# Minibinder edits against PTS lactose transporter subunit IIB

The target is PTS lactose transporter subunit IIB from Lacticaseibacillus, or possibly one domain of it.

Target sequence: MSQKTIIACCASSMITSKIVAEKILQLAKDHMIEAPKIIQCKFDEVHDKLQGEKVDCIIPTSPFPLEIDCSIKVILGTPLITGTNEIQTLDDVLVMLKS

Starting binder: MSEKEKRLERLAEIFEELAKEYYEKNGLGPESPEFWEDVLEKLFKKAKKEPSAEVLDFIQKKIKQ

Here is the predicted structure of the unmutated complex.
Amino acid sequence: MSQKTIIACCASSMITSKIVAEKILQLAKDHMIEAPKIIQCKFDEVHDKLQGEKVDCIIPTSPFPLEIDCSIKVILGTPLITGTNEIQTLDDVLVMLKS
Amino acid sequence: MSEKEKRLERLAEIFEELAKEYYEKNGLGPESPEFWEDVLEKLFKKAKKEPSAEVLDFIQKKIKQ
């Protein structure tokens, strides 16, 4: 399987997207999966980043208001920050990483 | 207690102060992603430290207590 490319994004600051990126990298390491390429940006930068390369998944840290191409998977990353349902969200990310 | 644990406890104390200020101003708590974006930004800026999942996880454990 090829390396995945993931956008980790947030509404205003880069704090929660960086923490999400760290958790995704640790998840891949723990399961012996090639580390994904992670693009950290704000919501208003997502469309620009999508122009630049193929993206396999978008993980926003809060409910995502933007419309995107339906072929790109979106996994809500809010649980990775709040801790509520974090395990289920990590499982969803793991399934995406293995796909 | 180790030096790492002392640093984490100190960060948790700063977090509690910032969280109280945020809640008093905005009425939102740890269930809200907006709370975390603002409070964590202020925490890491005040502590002059890079954002880390380790700090977040430690704080989450403290909240559950």
């Amino acid at each position: 399987m090829s390396q995945k490319t993931i956008i980790a994004c947030c509404a205003s600051s880069m704090i929660t997207s960086k923490i999400v990126a760290e958790k995704i990298l640790q998840l891949a390491k723990d399961h012996m999966i090639e580390a994904p390429k992670i693009i950290q940006c704000k919501f208003d930068e997502v469309h620009d980043k999508l122009q630049g390369e193929k993206v396999d998944c978008i993980i926003p840290t809060s409910p995502f208001p933007l419309e995107i191409d339906c072929s790109i998977k979106v996994i809500l990353g809010t649980p990775l920050i709040t801790g509520t349902n974090e395990i289920q969200t990590l499982d969803d990310v793991l399934v995406m990483l293995k796909s | 207690m180790s030096e790492k644990e002392k640093r984490l406890e100190r960060l948790a104390e700063i977090f509690e102060e910032l969280a109280k200020e945020y809640y008093e101003k905005n009425g939102l708590g740890p269930e809200s992603p907006e709370f975390w974006e603002d409070v964590l930004e202020k925490l890491f800026k005040k502590a002059k430290k890079e954002p880390s999942a380790e700090v977040l996880d430690f704080i989450q454990k403290k909240i559950k207590q």

All structures and effects on binding are estimates from a prediction model, not measurements.

## Helix 2 and nearby positions

Provided E16K/P33E is present, the binder's hold on the target is predicted to loosen. Binder position 16, in helix 1, makes no stable target contact as either Glu or Lys. In helix 2, Glu33 rests against target Ser62 and Thr78 just as Pro33 does, so the contacts do not explain the decline. The starting design remains the current lead.

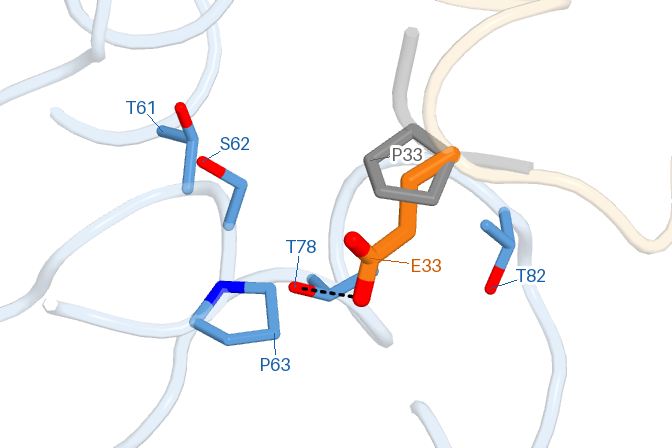
P33E near target Ser62 and Thr78, with the old side chain in gray, the new one in orange and target residues in blue. Dashes in these pictures mark polar contacts in a single prediction; the discussion ignores those that don't recur across predictions.

With W36D/E50Q installed, the mutant is expected to be a far inferior binder, and it has no reliable placement on the target. In the current lead, Trp36 of helix 2 lies against target Ile81 and Thr82, while the loop residue Glu50 forms a salt bridge with target Lys18. Losing either the large nonpolar surface or the charge pair could be responsible.

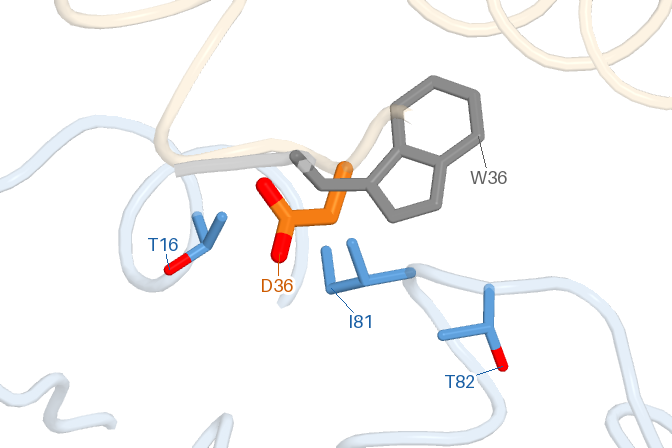
W36D, overlaid on the current lead's pose, near target Ile81 and Thr82.

E31D/L40R makes predicted binding much weaker, leaving the complex unresolved. The binder's loop residue Glu31 only grazes target Thr82, and Leu40 of helix 2 is in marginal contact with target Ile15 and Ile19. A charged arginine may fit poorly beside those isoleucines, although the two edits are not tested separately.

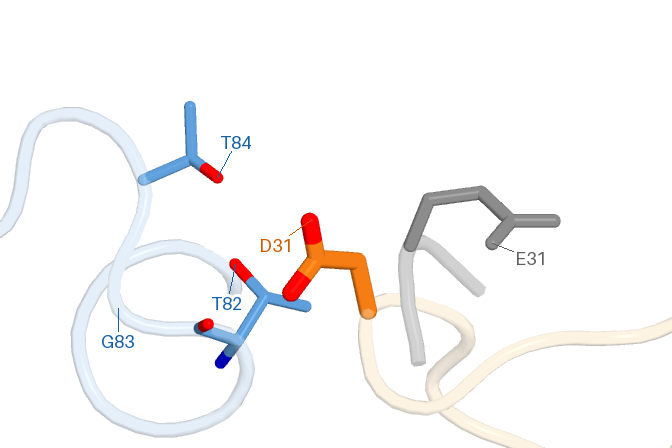
E31D, overlaid on the current lead's pose, near target Thr82, Gly83 and Thr84.

## Helix 3 and the target surface around Ile81

For K4R/Q60N, the computed result is that binding improves. Binder position 4, in helix 1, has no lasting target contact before or after. In helix 3, Gln60 hydrogen-bonds to the backbone of target Ile81 and Thr82, whereas the shorter Asn60 keeps only the Ile81 bond. Nothing in these contacts accounts for the gain. This mutant becomes the current lead.

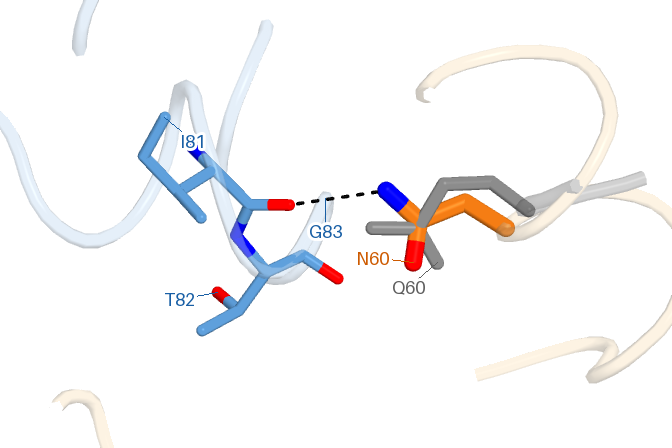
Q60N near target Ile81, Thr82 and Gly83.

E37T/L56E rates as a severe loss for predicted binding, with no dependable binding mode. In the current lead, Glu37 of helix 2 hydrogen-bonds to the side chain and backbone of target Ser12, and Leu56 of helix 3 sits against target Ile19 and Ile81. Threonine may be too short to reach the serine, and glutamate brings a charge to a hydrophobic site.

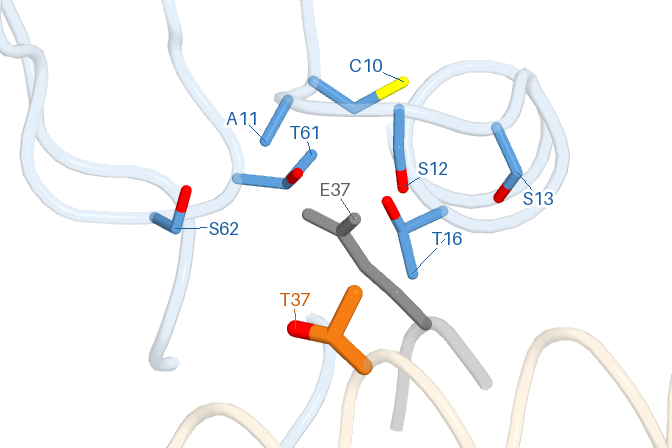
E37T, overlaid on the current lead's pose, near target Cys10, Ser12 and Ser13.

## Helix 2 and its flanking loops

Provided P33S/W36N/S52Y is present, the modelled hold on the target loosens sharply, and the binder's position becomes uncertain. The mutant replaces the binder's Pro33, which meets target Ser62 and Thr78, and Trp36, which meets target Ile81 and Thr82, with small polar residues. It also puts a bulky ring at loop position 52, where serine only brushes target Ile19 and Glu22. Lost nonpolar contact in helix 2 is one plausible cause.

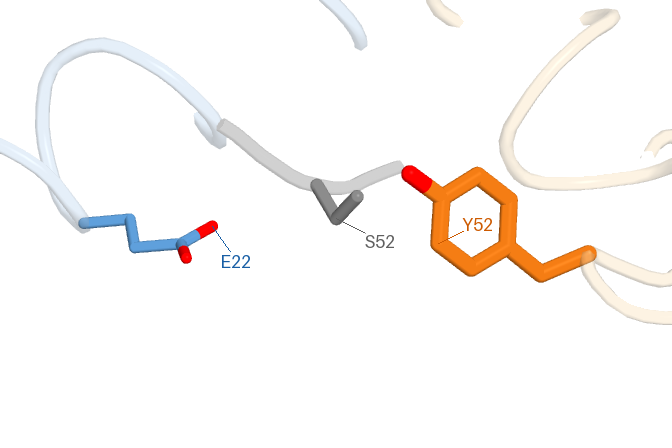
S52Y, overlaid on the current lead's pose, near target Glu22.

With P30E/E41L installed, the binder is predicted to be greatly inferior, and no trustworthy complex emerges. The binder's loop residue Pro30 hardly reaches target Thr82, while Glu41 of helix 2 lies against target Ile15. Leucine would seem a suitable neighbor for isoleucine, so the original contacts give no clear explanation. Removing the proline could instead alter the loop's shape.

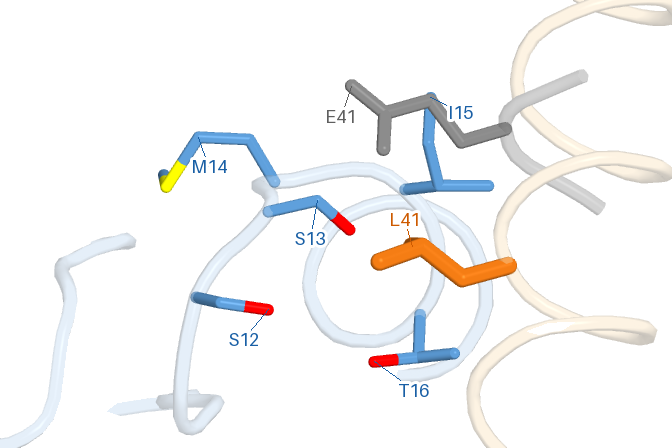
E41L, overlaid on the current lead's pose, near target Ser13, Ile15 and Thr16.

W36S/P51Y makes computed binding far weaker, without a credible docked arrangement. Serine lacks the broad ring that the binder's Trp36 presents to target Ile81 and Thr82. Tyrosine replaces the compact loop residue Pro51, which rests on target Ile15 and Lys18. The first edit may leave a gap, and the second may crowd the interface.

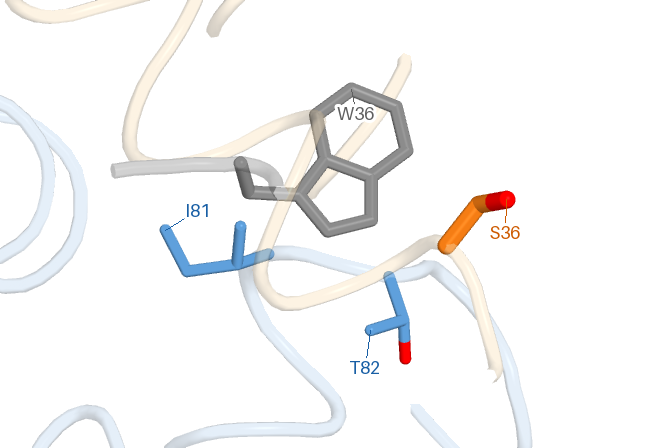
W36S, overlaid on the current lead's pose, near target Ile81 and Thr82.

For P30V/E37L, the prediction is that binding deteriorates steeply, and the binder cannot be placed with confidence. Binder Pro30 makes only slight contact with target Thr82, but Glu37 is hydrogen-bonded to target Ser12. A leucine side chain cannot make such bonds, which suggests a need for polarity here, though the loop edit may also contribute.

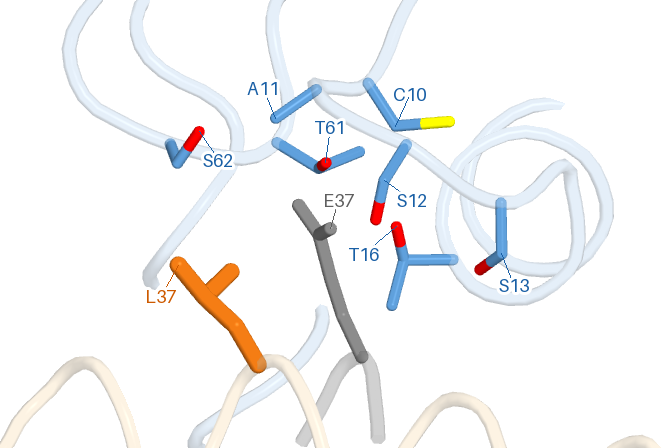
E37L, overlaid on the current lead's pose, near target Ala11, Ser12 and Ser13.

P33G/E50D/L56K counts as a major setback for modelled binding and yields no reliable complex. Glycine removes the binder ring that meets target Ser62 and Thr78. Aspartate shortens the acid paired with target Lys18 but keeps its charge. Lysine, like glutamate before it, places a charge at position 56 beside target Ile19 and Ile81, which is probably unfavorable.

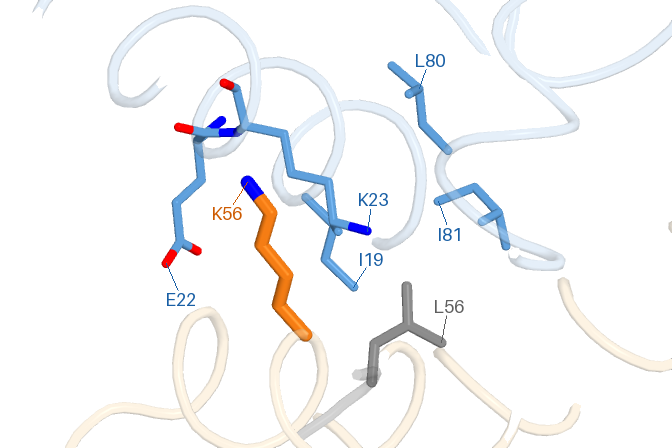
L56K, overlaid on the current lead's pose, near target Ile19, Lys23 and Ile81.

## The target helix bearing Ile15 and Ile19

Provided E41D/A53F is present, the binder's hold is expected to loosen greatly. Binder Asp41 retains the contact with target Ile15 and adds packing and a hydrogen bond with target Ser13. In helix 3, Phe53 still touches target Glu22 and Lys23 and extends to Gln26, but the backbone hydrogen bond from Ala53 to target Glu22 disappears. The larger ring may push the helix off that contact, although neither edit is isolated.

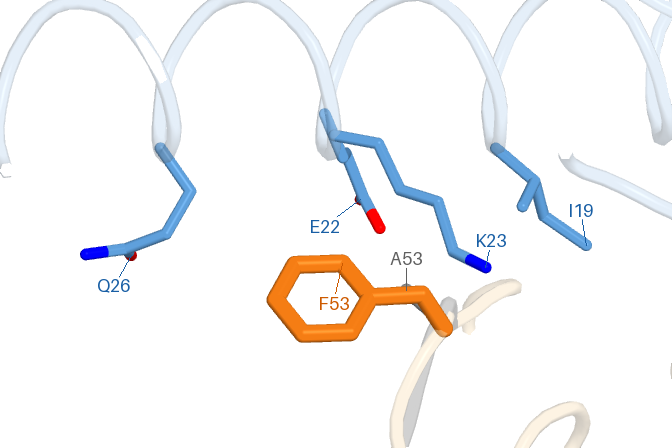
A53F near target Glu22, Lys23 and Gln26.

With E41I/L56I installed, the mutant is computed to be a much poorer binder. Binder Ile41 keeps target Ile15 and gains Ser13, and Ile56 meets target Ile19 and Ile81 as leucine does. These contacts do not explain so large a drop. Both new side chains branch close to the backbone, which could disturb the binder's helices or their fit.

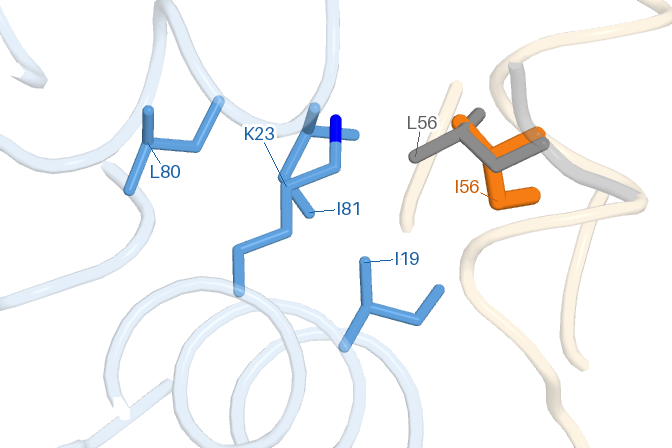
L56I near target Ile19, Leu80 and Ile81.

Y23E/F44A makes predicted binding stronger. Binder position 23, in helix 1, forms no persistent target contact with either residue. In helix 2, Phe44 lies against target Ile15, which Ala44 only skims. Elsewhere, binder Glu37 gains contact with target Ser13 and Glu50 with target Ile15, while Pro51 loses target Lys18. Removing the ring may let the binder settle differently, but the helix 1 edit could matter too. This mutant becomes the current lead.

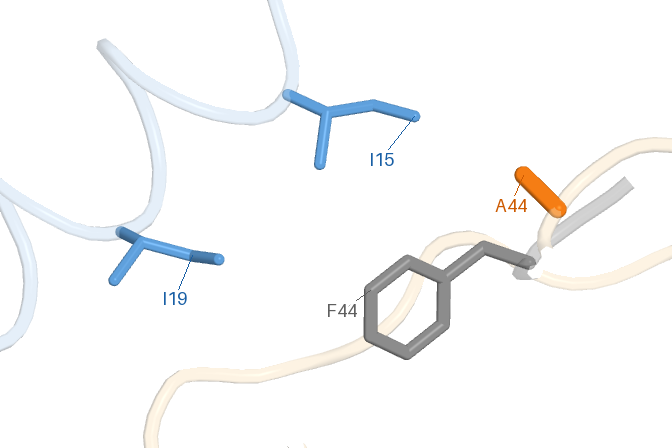
F44A near target Ile15 and Ile19.

## Polar contacts and the target's Ile81 region

For W36S/D57E, the modelled outcome is that binding deteriorates badly, with no well-defined complex. In helix 3, the binder's Asp57 forms a salt bridge with target Lys23 while lying close to the like-charged target Glu86. A longer acid could upset that balance. The mutant also gives up the Trp36 contact with target Ile81 and Thr82, and every mutant lacking this tryptophan loses a convincing placement.

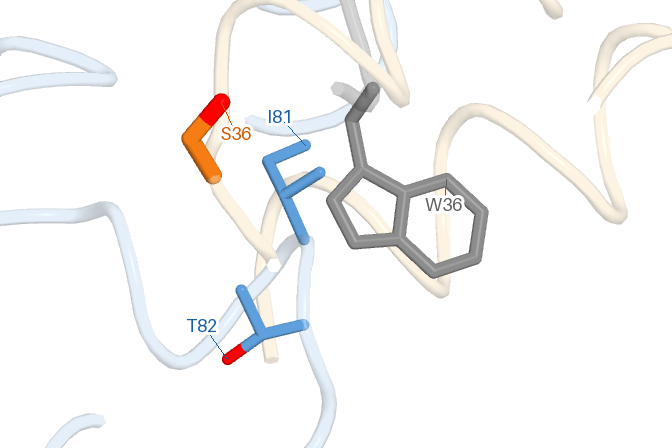
W36S, overlaid on the current lead's pose, near target Ile81 and Thr82.

E16L/E50D/N60R rates as a gain for predicted binding. Binder Leu16 makes no stable target contact, and Asp50 preserves both the contact with target Ile15 and the salt bridge with target Lys18. Arg60 keeps the hydrogen bond to the backbone of target Ile81, adds one to that of Leu80, lies along Thr82 and Gly83, and forms a salt bridge with Glu86. These additions plausibly outweigh its proximity to the positively charged target Lys23, though the edit is not isolated. This mutant becomes the current lead.

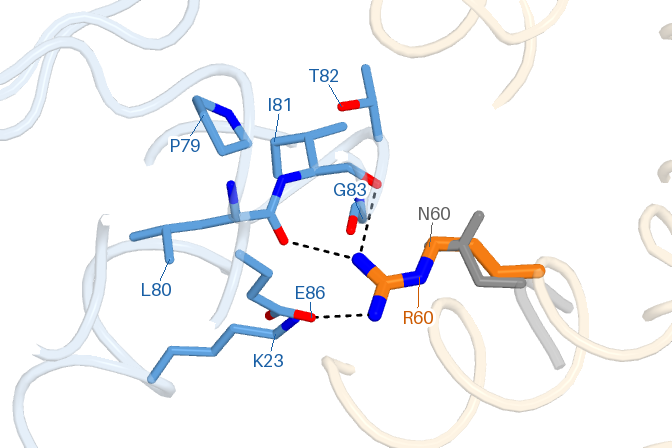
N60R near target Lys23, Leu80, Ile81, Thr82, Gly83 and Glu86.

Provided E37F/L56I is present, the computed hold on the target loosens. Binder Phe37 touches target Thr16 and Ser62 but gives up the hydrogen bonds of Glu37 to target Ser12 and Ser13. Ile56 still contacts target Ile19 and Ile81. Binder Pro33 trades target Ser62 for Thr82, and Asp50 loses its salt bridge with target Lys18. The new ring contacts apparently do not compensate for the lost polar ones.

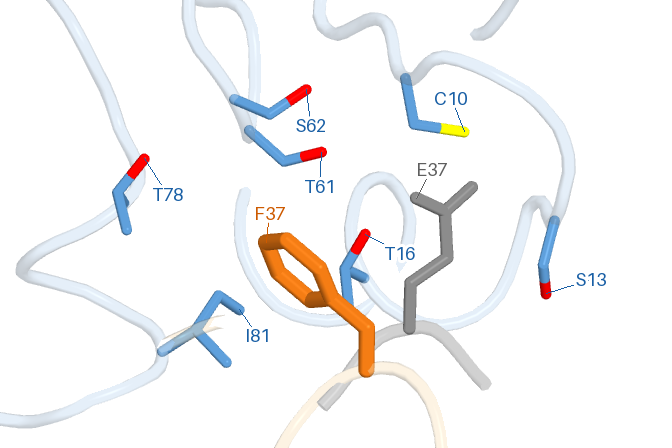
E37F near target Ser13, Thr16 and Ser62.

With P51L/R60N installed, the binder is expected to be far inferior. Binder Leu51 stays against target Ile15 and gains a backbone hydrogen bond to target Lys18. Asn60 retains only the bond to the backbone of target Ile81, giving up the Glu86 salt bridge and the contacts with Leu80, Thr82 and Gly83. Binder Glu37 also loses its bond to the backbone of target Ser13. Asparagine served in earlier leads, so the decline may reflect both the loss of arginine's reach and a loop changed by removing proline.

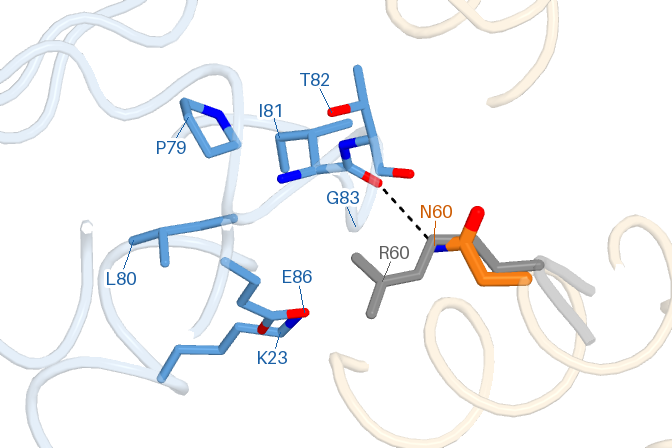
R60N near target Leu80, Ile81, Thr82 and Glu86.

## What the predictions favor

The best design is the E16L/E50D/N60R mutant, which differs from the start by K4R/E16L/Y23E/F44A/E50D/Q60R. It is predicted to bind far better than the starting design, with a confidently modelled interface.

Final binder: MSEREKRLERLAEIFLELAKEYEEKNGLGPESPEFWEDVLEKLAKKAKKDPSAEVLDFIRKKIKQ

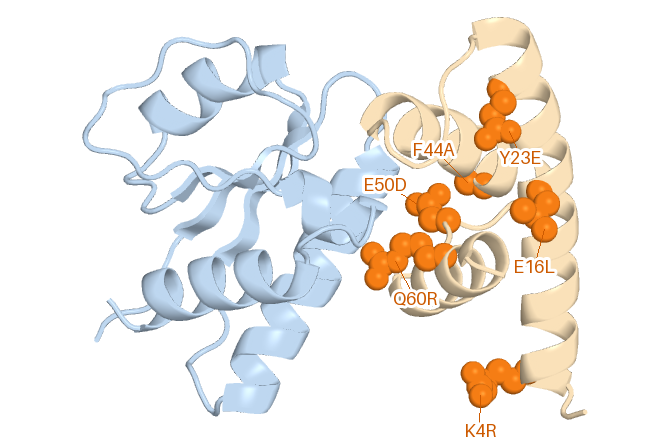
The final complex, with the target in pale blue, the binder in pale orange and side chains that differ from the start as orange spheres.

Every mutant combines edits, so preferences at single positions are inferences. The predictions favor nonpolar binder residues over the target's hydrophobic surface: Trp36 on target Ile81 and Thr82, Leu56 on Ile19 and Ile81, and Leu40 and Pro51 on Ile15. Binder Pro33 covers target Ser62 and Thr78. Small side chains appear to suit position 44, beside target Ile15, and position 53, whose backbone bonds to target Glu22.

Around these, the predictions favor matched polar groups. Binder Glu37 hydrogen-bonds to target Ser12 and Ser13, an acid at position 50 pairs with target Lys18, and Asp57 pairs with target Lys23. A long, basic Arg60 reaches both target Glu86 and the backbone of Leu80 and Ile81.

Edits to avoid, judging by the disfavored mutants, are small polar residues at binder position 36, charges at 40 or 56, isoleucine at 56, and added bulk at 51 or 53. Every mutant that replaces Pro30, Pro33, Glu37 or Glu41 is also predicted to bind worse, even when the new side chain makes additional contacts.